Researcher: The target is a MerR family transcriptional regulator from Halomonas, possibly just one domain of it: MLIGELERASGLGRDTIRFYEKRGLITPPSRRDNGYRDYTELTLAELRFVRRARELEFSLDEIREAMPRFRPEPPFCDELESRLRDKREAFCSQIREAEAKIAMIDDLLARLGAASV

The starting binder is an antibody Fv, numbered sequentially along each chain: VH: EVQLVESGGGLVQPGGSLRLSCAASGFTHSSSYSHWVRQAPGKGLEWVASINLLFDYTSYADSVKGRFTISADTSKNTAYLQMNSLRAEDTAVYYCARLARVRDSRGRRRSYPLYWGQGTLVTVSS VL: DIQMTQSPSSLSASVGDRVTITCRASQSIDDWLAWYQQKPGKAPKLLIYSADNLQSGVPSRFSGSRSGTDFTLTISSLQPEDFATYYCQQSESFPLTFGQGTKVEIK

Backbone model:
């Protein structure tokens, strides 16, 4: 597929796609006879992984190290699993912190309500 | 115990459609691929399609591209093969297979199709 | 695509014979090769993975070996229950491909 189709399917702009290609995050495309880049379904899967990992606040280096191999019998990927478990715990901690702040606000609101007699 | 049960096979006319299901039970670990492999009467094994259950990456044999669609419902632990525009040469027993984690003699952890269903017969005939 | 050429297509042997089945890949597949046994009316059963690793529960008379792109399944002493068709399968890349199969018949 050409870059235009890849943009639509991945939801990423072409400059972003070419940046990821340059940074080694996706499998380099082959070239058509007219010189245009020819991308594959593998490229699309790699881009979807990169996009989801960026949404979870992974760095580009973390993504490169954890990129799943989309081969028929993939090797066990301890790095990806470990990083996902750590990220999950980090978000759980953020939730606990946010809940504590909400409790502080609720206490202040109760005090303001009591003072408005 | 791990079990795979195929269903949805039957007799269909050329140009018709069937939907095969592969219900999985007894898995204690995540699995990366579900495969469909078919065997025409008196013939060898032919890979049909695969889906990566973690990342939804799909791959198809050239003989079925554009006609077959593989999918999965992880909440039901079930993979599906939607077969459209069926032809006589699609007549086969269809097996589903799931990977198991194994440890090779070099200590590497590998994934191989250990678990197979019983097969479901698809007959495409006028 | 990677073609797997399996030989022989069939063979007849006596109980106790040493049986050798060969599979050749059209290009390098490293050790990404499996051997399956299939009995009539049954699903394939994994025998050997990673070219030379015996799957749990498979009798030790089965073994696999590799020399470059040539792969061999050996049954050191054929038993009556080994009557079956045997397939090699490469898993280096999509599309997954099988050898044509070897039917082993007891004389």
């Amino acid at each position: 597929m050409l870059i235009g189709e890849l943009e639509r399917a991945s939801g990423l702009g072409r400059d972003t796609i070419r940046f990821y290609e340059k940074r080694g995050l996706i499998t380099p495309p082959s070239r058509r006879d007219n010189g245009y880049r020819d991308y594959t379904e593998l490229t699309l899967a790699e881009l979807r992984f990169v996009r989801r990992a960026r949404e979870l606040e992974f760095s580009l280096d973390e993504i490169r190290e954890a990129m799943p191999r989309f081969r028929p019998e993939p090797p066990f990927c301890d790095e990806l699993e470990s990083r996902l478990r750590d990220k999950r715990e980090a978000f759980c901690s953020q939730i606990r912190e946010a809940e504590a702040k909400i409790a502080m606000i609720d206490d202040l609101l109760a005090r303001l309500g009591a003072a408005s007699v | 115990e791990v079990q795979l049960v195929e269903s949805g096979g039957g007799l269909v006319q050329p140009g018709g459609s069937l939907r095969l299901s592969c219900a999985a039970s007894g898995f204690t670990h995540s699995s990366s691929y579900s495969h469909w492999v078919r065997q025409a009467p008196g013939k060898g094994l032919e890979w049909v399609a695969s889906i990566n259950l973690l990342f939804d990456y799909t791959s198809y044999a050239d003989s079925v591209k554009g006609r077959f669609t593989i999918s999965a419902d992880t909440s039901k632990n079930t993979a599906y093969l939607q077969m459209n525009s069926l032809r006589a040469e699609d007549t086969a027993v269809y097996y589903c297979a799931r990977l198991a984690r194994v440890r090779d003699s070099r200590g590497r952890r590998r994934s191989y199709p250990l678990y197979w269903g019983q097969g479901t017969l698809v007959t495409v005939s006028s | 695509d990677i073609q797997m050429t399996q030989s022989p297509s069939s063979l007849s042997a006596s109980v106790g014979d040493r049986v050798t089945i060969t599979c050749r890949a059209s290009q390098s597949i490293d050790d990404w090769l499996a051997w399956y046994q299939q009995k009539p009316g049954k699903a394939p059963k994994l025998l050997i993975y990673s070219a030379d690793n015996l799957q749990s529960g498979v009798p030790s008379r089965f073994s696999g070996s590799r020399s470059g792109t040539d792969f061999t399944l050996t049954i050191s002493s054929l038993q009556p229950e080994d009557f079956a068709t045997y397939y090699c399968q490469q898993s280096e890349s999509f599309p997954l491909t099988f050898g044509q199969g070897t039917k082993v018949e007891i004389k």

Where do they meet?

Modeller: On a helical patch of the target around L42, A45, F49 and F70, and along the loop from R71 to D78. VH F55 and Y57 cover the patch. VH Y33 hydrogen-bonds to the backbone of target F70 and R71, while VH R101 and R109 rest against target F76. VL E92 forms a salt bridge with target R71, VL S91 hydrogen-bonds to E73, and VL F94 and L96 lie against P72.

All structures and outcomes here are computed, with nothing measured in the lab. Each round is compared with the reference, meaning the best design so far.

Researcher: Is VH S32->P an improvement over the starting design?

Modeller: No, it's a predicted step backward. This CDR-H1 serine only grazes target P74, and with proline the complex has no reliable placement. Proline restricts the backbone and might disturb neighbouring VH Y33, but that is inference. Serine stays.

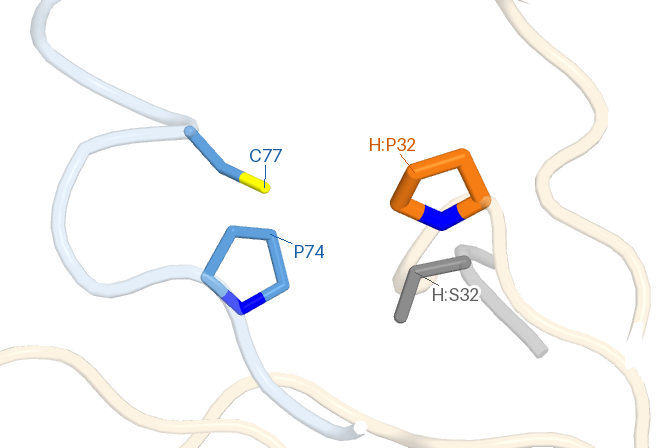
VH S32->P near target P74 and C77, with the old side chain gray, the new one orange and target residues blue. Throughout, dashed lines are the polar contacts of just the one model drawn; a bond that most other predictions lack is treated as absent in the text.

Researcher: Is VH F55->G a favourable change?

Modeller: Yes, it's predicted to be favourable. The CDR-H2 phenylalanine lies against target F49, P68 and F70, whereas glycine just brushes A45, R48, R52 and F70. Its neighbours take over: VH N52 meets target F70, VH L54 meets P68, and the VH D56 backbone hydrogen-bonds to R48. Losing the ring and gaining flexibility may let the loop settle better. This becomes the reference.

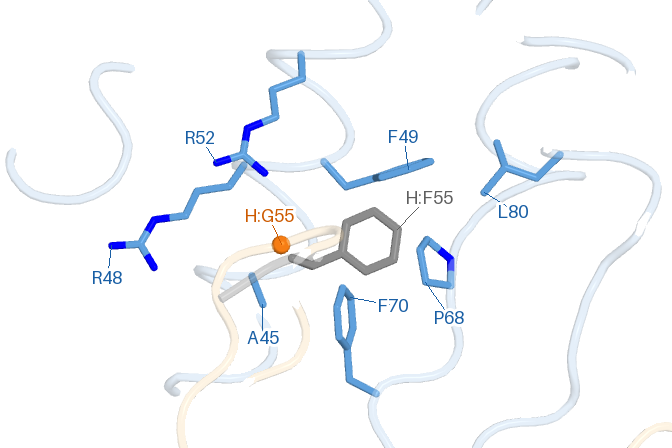
VH F55->G among target A45, R48, F49, R52, P68, F70 and L80.

Researcher: With G55 in place, does binding survive VH S32->P intact?

Modeller: No, predicted binding weakens sharply. The serine's faint contact with target P74 again gives way to an uncertain placement of the whole binder. The CDR-H2 glycine doesn't rescue the swap, so it is dropped.

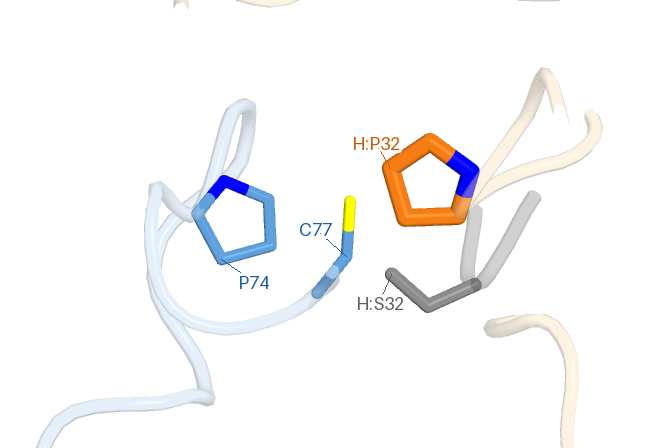
VH S32->P beside target P74 and C77.

Researcher: Do VH L99->H and P113->I together improve on the reference?

Modeller: No, they're a large predicted step backward. In CDR-H3, L99 skims target P72, E73 and P74, and P113 sits against E73. The variant has no dependable binding geometry, so there are no new contacts to interpret, and neither swap can be blamed alone. The reference stands.

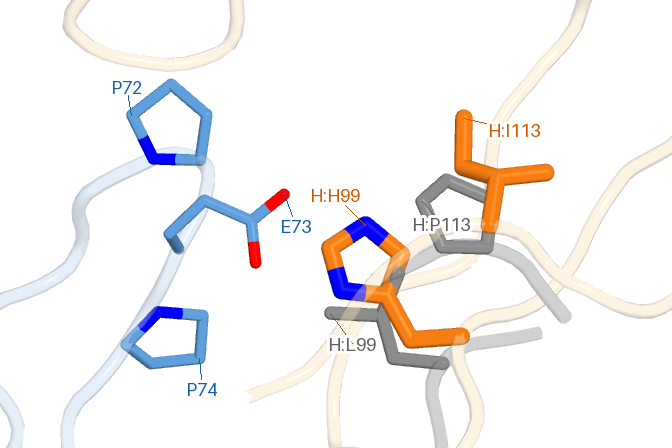
VH L99->H and P113->I by target P72, E73 and P74.

Researcher: Is it favourable to combine VH S32->P, L99->H and P113->I?

Modeller: No, that's computed to be strongly unfavourable. All three original residues border the target's P72 to P74 stretch, and replacing them leaves the docking uncertain once more. None is kept.

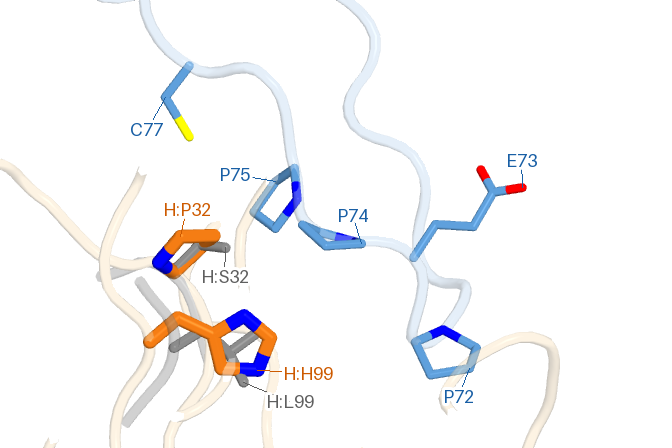
VH L99->H and S32->P, with target P72 to P75 and C77.

Researcher: Does binding survive VL W32->Y with VL Q89->R?

Modeller: Yes, and it's predicted to improve. In CDR-L1, W32 leans on target R71 and E73, while tyrosine stays against R71 and adds a hydrogen bond to it. In CDR-L3, Q89 hardly reaches E73, but the longer, positive arginine forms a salt bridge with it.

CDR-H2 shifts too. VH L54 moves from target P68 to R69, VH D56 exchanges its R48 hydrogen bond for a salt bridge with R69, and VH N52 leaves F70. VH S32 also closes on P74. Both swaps enter the reference, with the credit undivided.

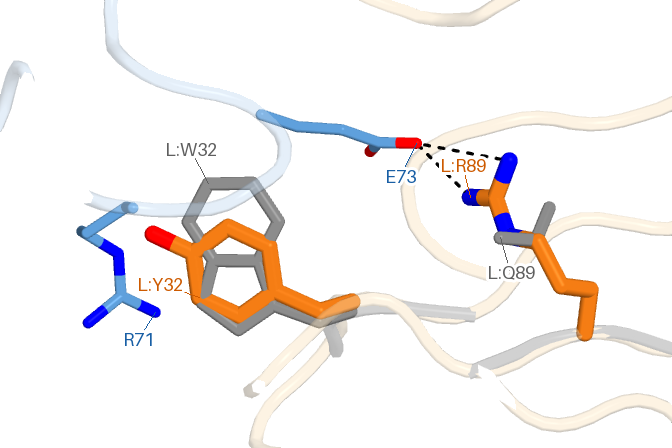
VL W32->Y and Q89->R at target R71 and E73, with the old binder laid onto the new pose.

Researcher: Is the reversal VL R89->Q an improvement?

Modeller: No, it's a modelled step backward. Glutamine makes no lasting contact with the target, so the E73 salt bridge disappears. VH L54 and D56 also lose target R69, and gains elsewhere, such as VH Y57 against E41, don't compensate. This isolates a contribution from arginine, probably through charge pairing, and R89 stays.

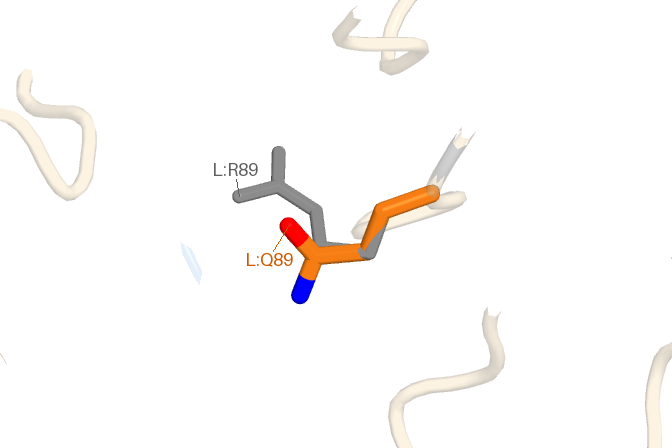
VL R89->Q, with the old binder laid onto the new pose and no target residue near enough to draw.

Researcher: Are VH H35->F and D56->V favourable?

Modeller: No, the prediction is strongly unfavourable, with no trustworthy placement. H35, in CDR-H1, is only just in reach of target P72. D56 forms salt bridges with target R52 and R69 and touches F70. Valine cannot pair with those arginines, a plausible cause, though the bulkier phenylalanine may also matter. Both are discarded.

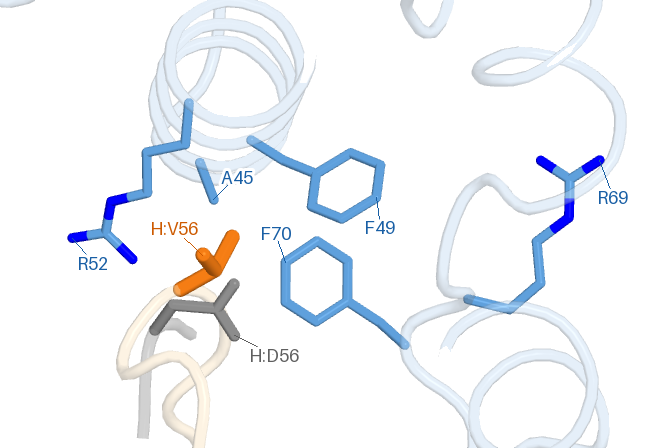
VH D56->V facing target A45, F49, R52, R69 and F70.

Researcher: Does binding survive VL L96->T intact?

Modeller: No, it's expected to weaken. Both side chains touch target P72 from CDR-L3, and the only contact lost is between VH D56 and target F70, so the contacts explain little. A smaller, more polar side chain may cover the proline ring less well. Leucine stays.

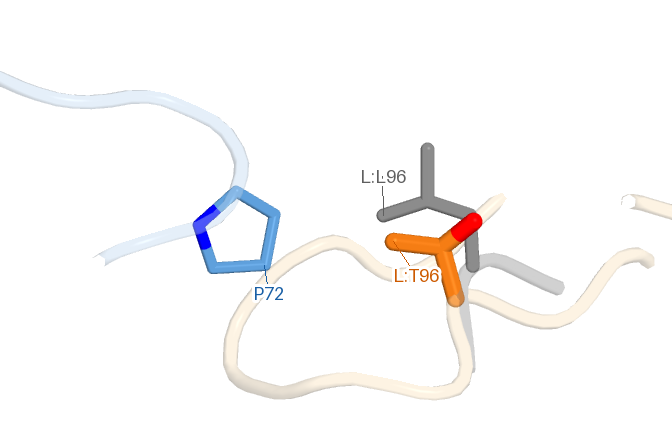
VL L96->T against target P72.

Researcher: Does VH P113->K with VL Y32->R improve on the reference?

Modeller: No, it's predicted to be on par. Lysine gives up proline's contact with target E73 and finds no steady partner. Arginine loses tyrosine's hydrogen bond to R71 and lies against E73 instead. VH Y112 gains a hydrogen bond to the target P74 backbone, while VH Y33, L54 and D56 each shed some contact. Gains and losses may cancel, and the reference is unchanged.

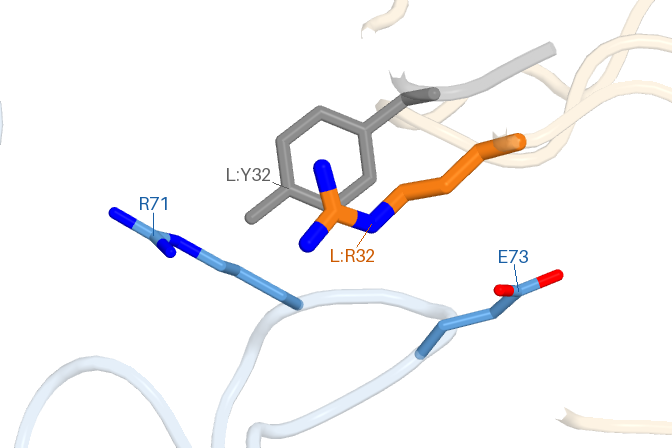
VL Y32->R near target R71 and E73.

Researcher: Is the set VH D56->I, R101->V and R109->M favourable?

Modeller: No, it's strongly unfavourable in the prediction, and the docking becomes unreliable. Besides D56's salt bridges to target R52 and R69, it removes R101's salt bridge to D78 and both CDR-H3 arginines lying against F76. Hydrophobic replacements could suit F76 but cannot match the charges around it. The blame can't be divided, and none is retained.

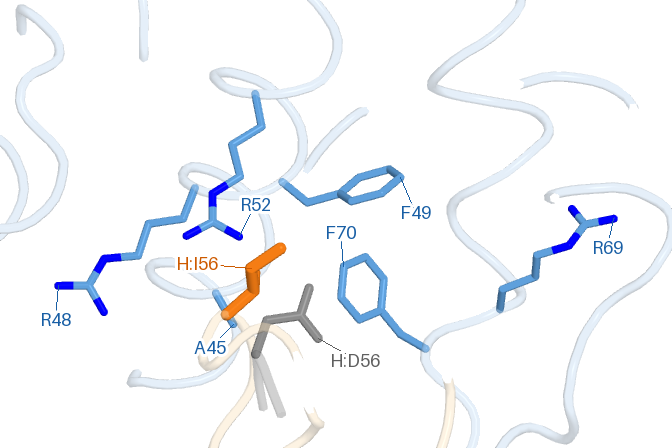
VH D56->I with target A45, R48, F49, R52, R69 and F70.

Researcher: Does binding survive VL F94->T intact?

Modeller: No, modelled binding weakens greatly. Threonine still touches target P72, as phenylalanine does. But VH Y33 loses its hydrogen bond to the F70 backbone and its contact with R71, and VH S32 leaves P74. New hydrogen bonds from VH H35 to E73 and the VH L54 backbone to R52 don't make up for it. The ring may help position the target loop for Y33. F94 stays.

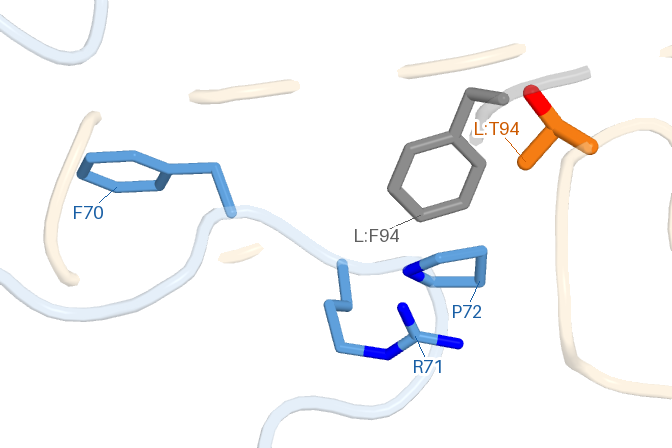
VL F94->T beside target F70, R71 and P72.

Researcher: On the current reference, are VH S32->P, L99->H and P113->I an improvement?

Modeller: Yes, a predicted improvement, and all three are carried forward. P32 keeps serine's contact with target P74, and H99 sits against E73, which leucine only skims. I113 retains the E73 contact and adds a hydrogen bond to it through its backbone, which has an NH that proline lacks. VH S111 gains a backbone-to-backbone hydrogen bond with P74, though VH D56 leaves F70.

The same trio scores far worse before VL Y32 and R89 are present. Their hold on target R71 and E73 may steady the loop enough for these swaps to fit. No single member of the trio can be credited.

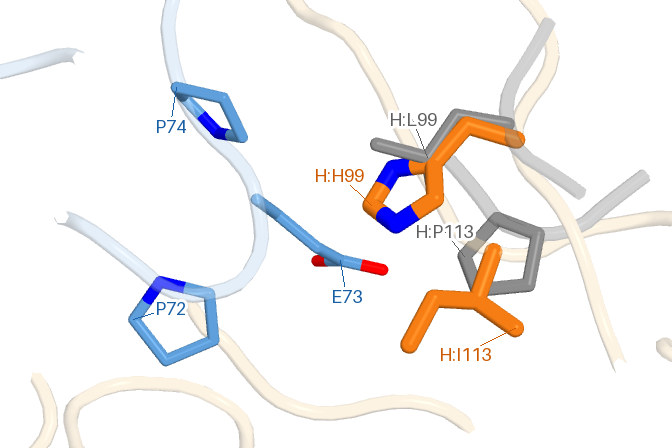
VH L99->H and P113->I alongside target P72, E73 and P74.

Researcher: Is VH D56->Y with VL S93->R and F94->Y favourable?

Modeller: No, it's computed to be strongly unfavourable. Y56 rests on target R52 but forms neither of aspartate's salt bridges. R93, like serine, merely grazes P72, and Y94 keeps P72 and adds R71. Meanwhile, VH Y33 loses P72 and its F70 backbone hydrogen bond, and VH P32 leaves P74. The lost charge and the disturbed Y33 are both plausible causes. The swaps are dropped.

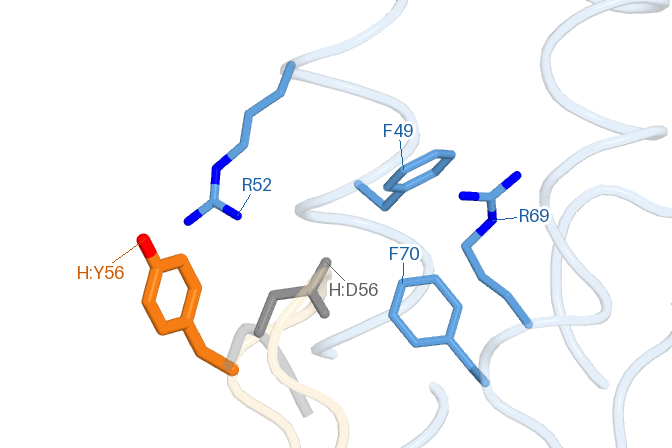
VH D56->Y near target F49, R52, R69 and F70.

Researcher: Which design comes out best overall?

Modeller: The one with VH S32->P, F55->G, L99->H and P113->I, plus VL W32->Y and Q89->R. It is predicted to bind far better than the start, with moderate confidence in its interface.

Its sequence is: VH: EVQLVESGGGLVQPGGSLRLSCAASGFTHSSPYSHWVRQAPGKGLEWVASINLLGDYTSYADSVKGRFTISADTSKNTAYLQMNSLRAEDTAVYYCARHARVRDSRGRRRSYILYWGQGTLVTVSS VL: DIQMTQSPSSLSASVGDRVTITCRASQSIDDYLAWYQQKPGKAPKLLIYSADNLQSGVPSRFSGSRSGTDFTLTISSLQPEDFATYYCRQSESFPLTFGQGTKVEIK

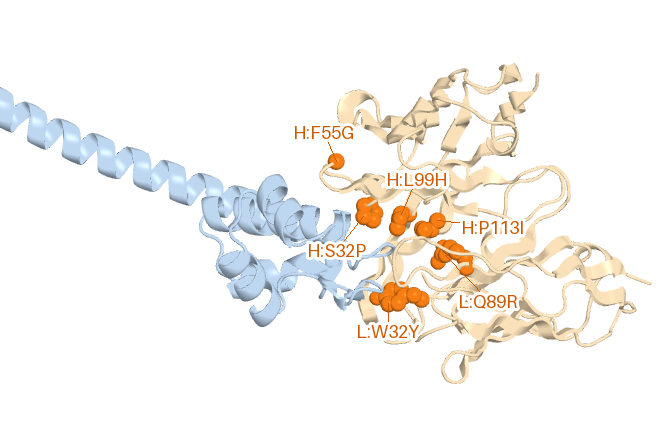
The whole final complex, with the target pale blue, the binder pale orange and side chains that differ from the start as orange spheres.

Researcher: So what does this target want from a binder?

Modeller: The predictions favour a close grip on its R71 to P74 loop, with matched charges. VL R89 and S91 supply a positive charge and a hydrogen bond for target E73, while VL E92 and Y32 engage R71. Target P72 suits large nonpolar side chains at VL 94 and 96, and VH Y33 ties down the F70 backbone.

On the helical side, they favour glycine over phenylalanine at VH 55, an acid at VH 56 between target R52 and R69, and aromatic VH Y57 over L42, A45 and F70. At the other end, VH R101 and R109 cover F76, with R101 also pairing with D78.

They argue against threonine at VL 94 or 96 and glutamine at VL 89. Every variant lacking VH D56 also fares far worse, though each carries other swaps. VH P32, H99 and I113 are favoured as a group, and only with VL Y32 and R89 already in place.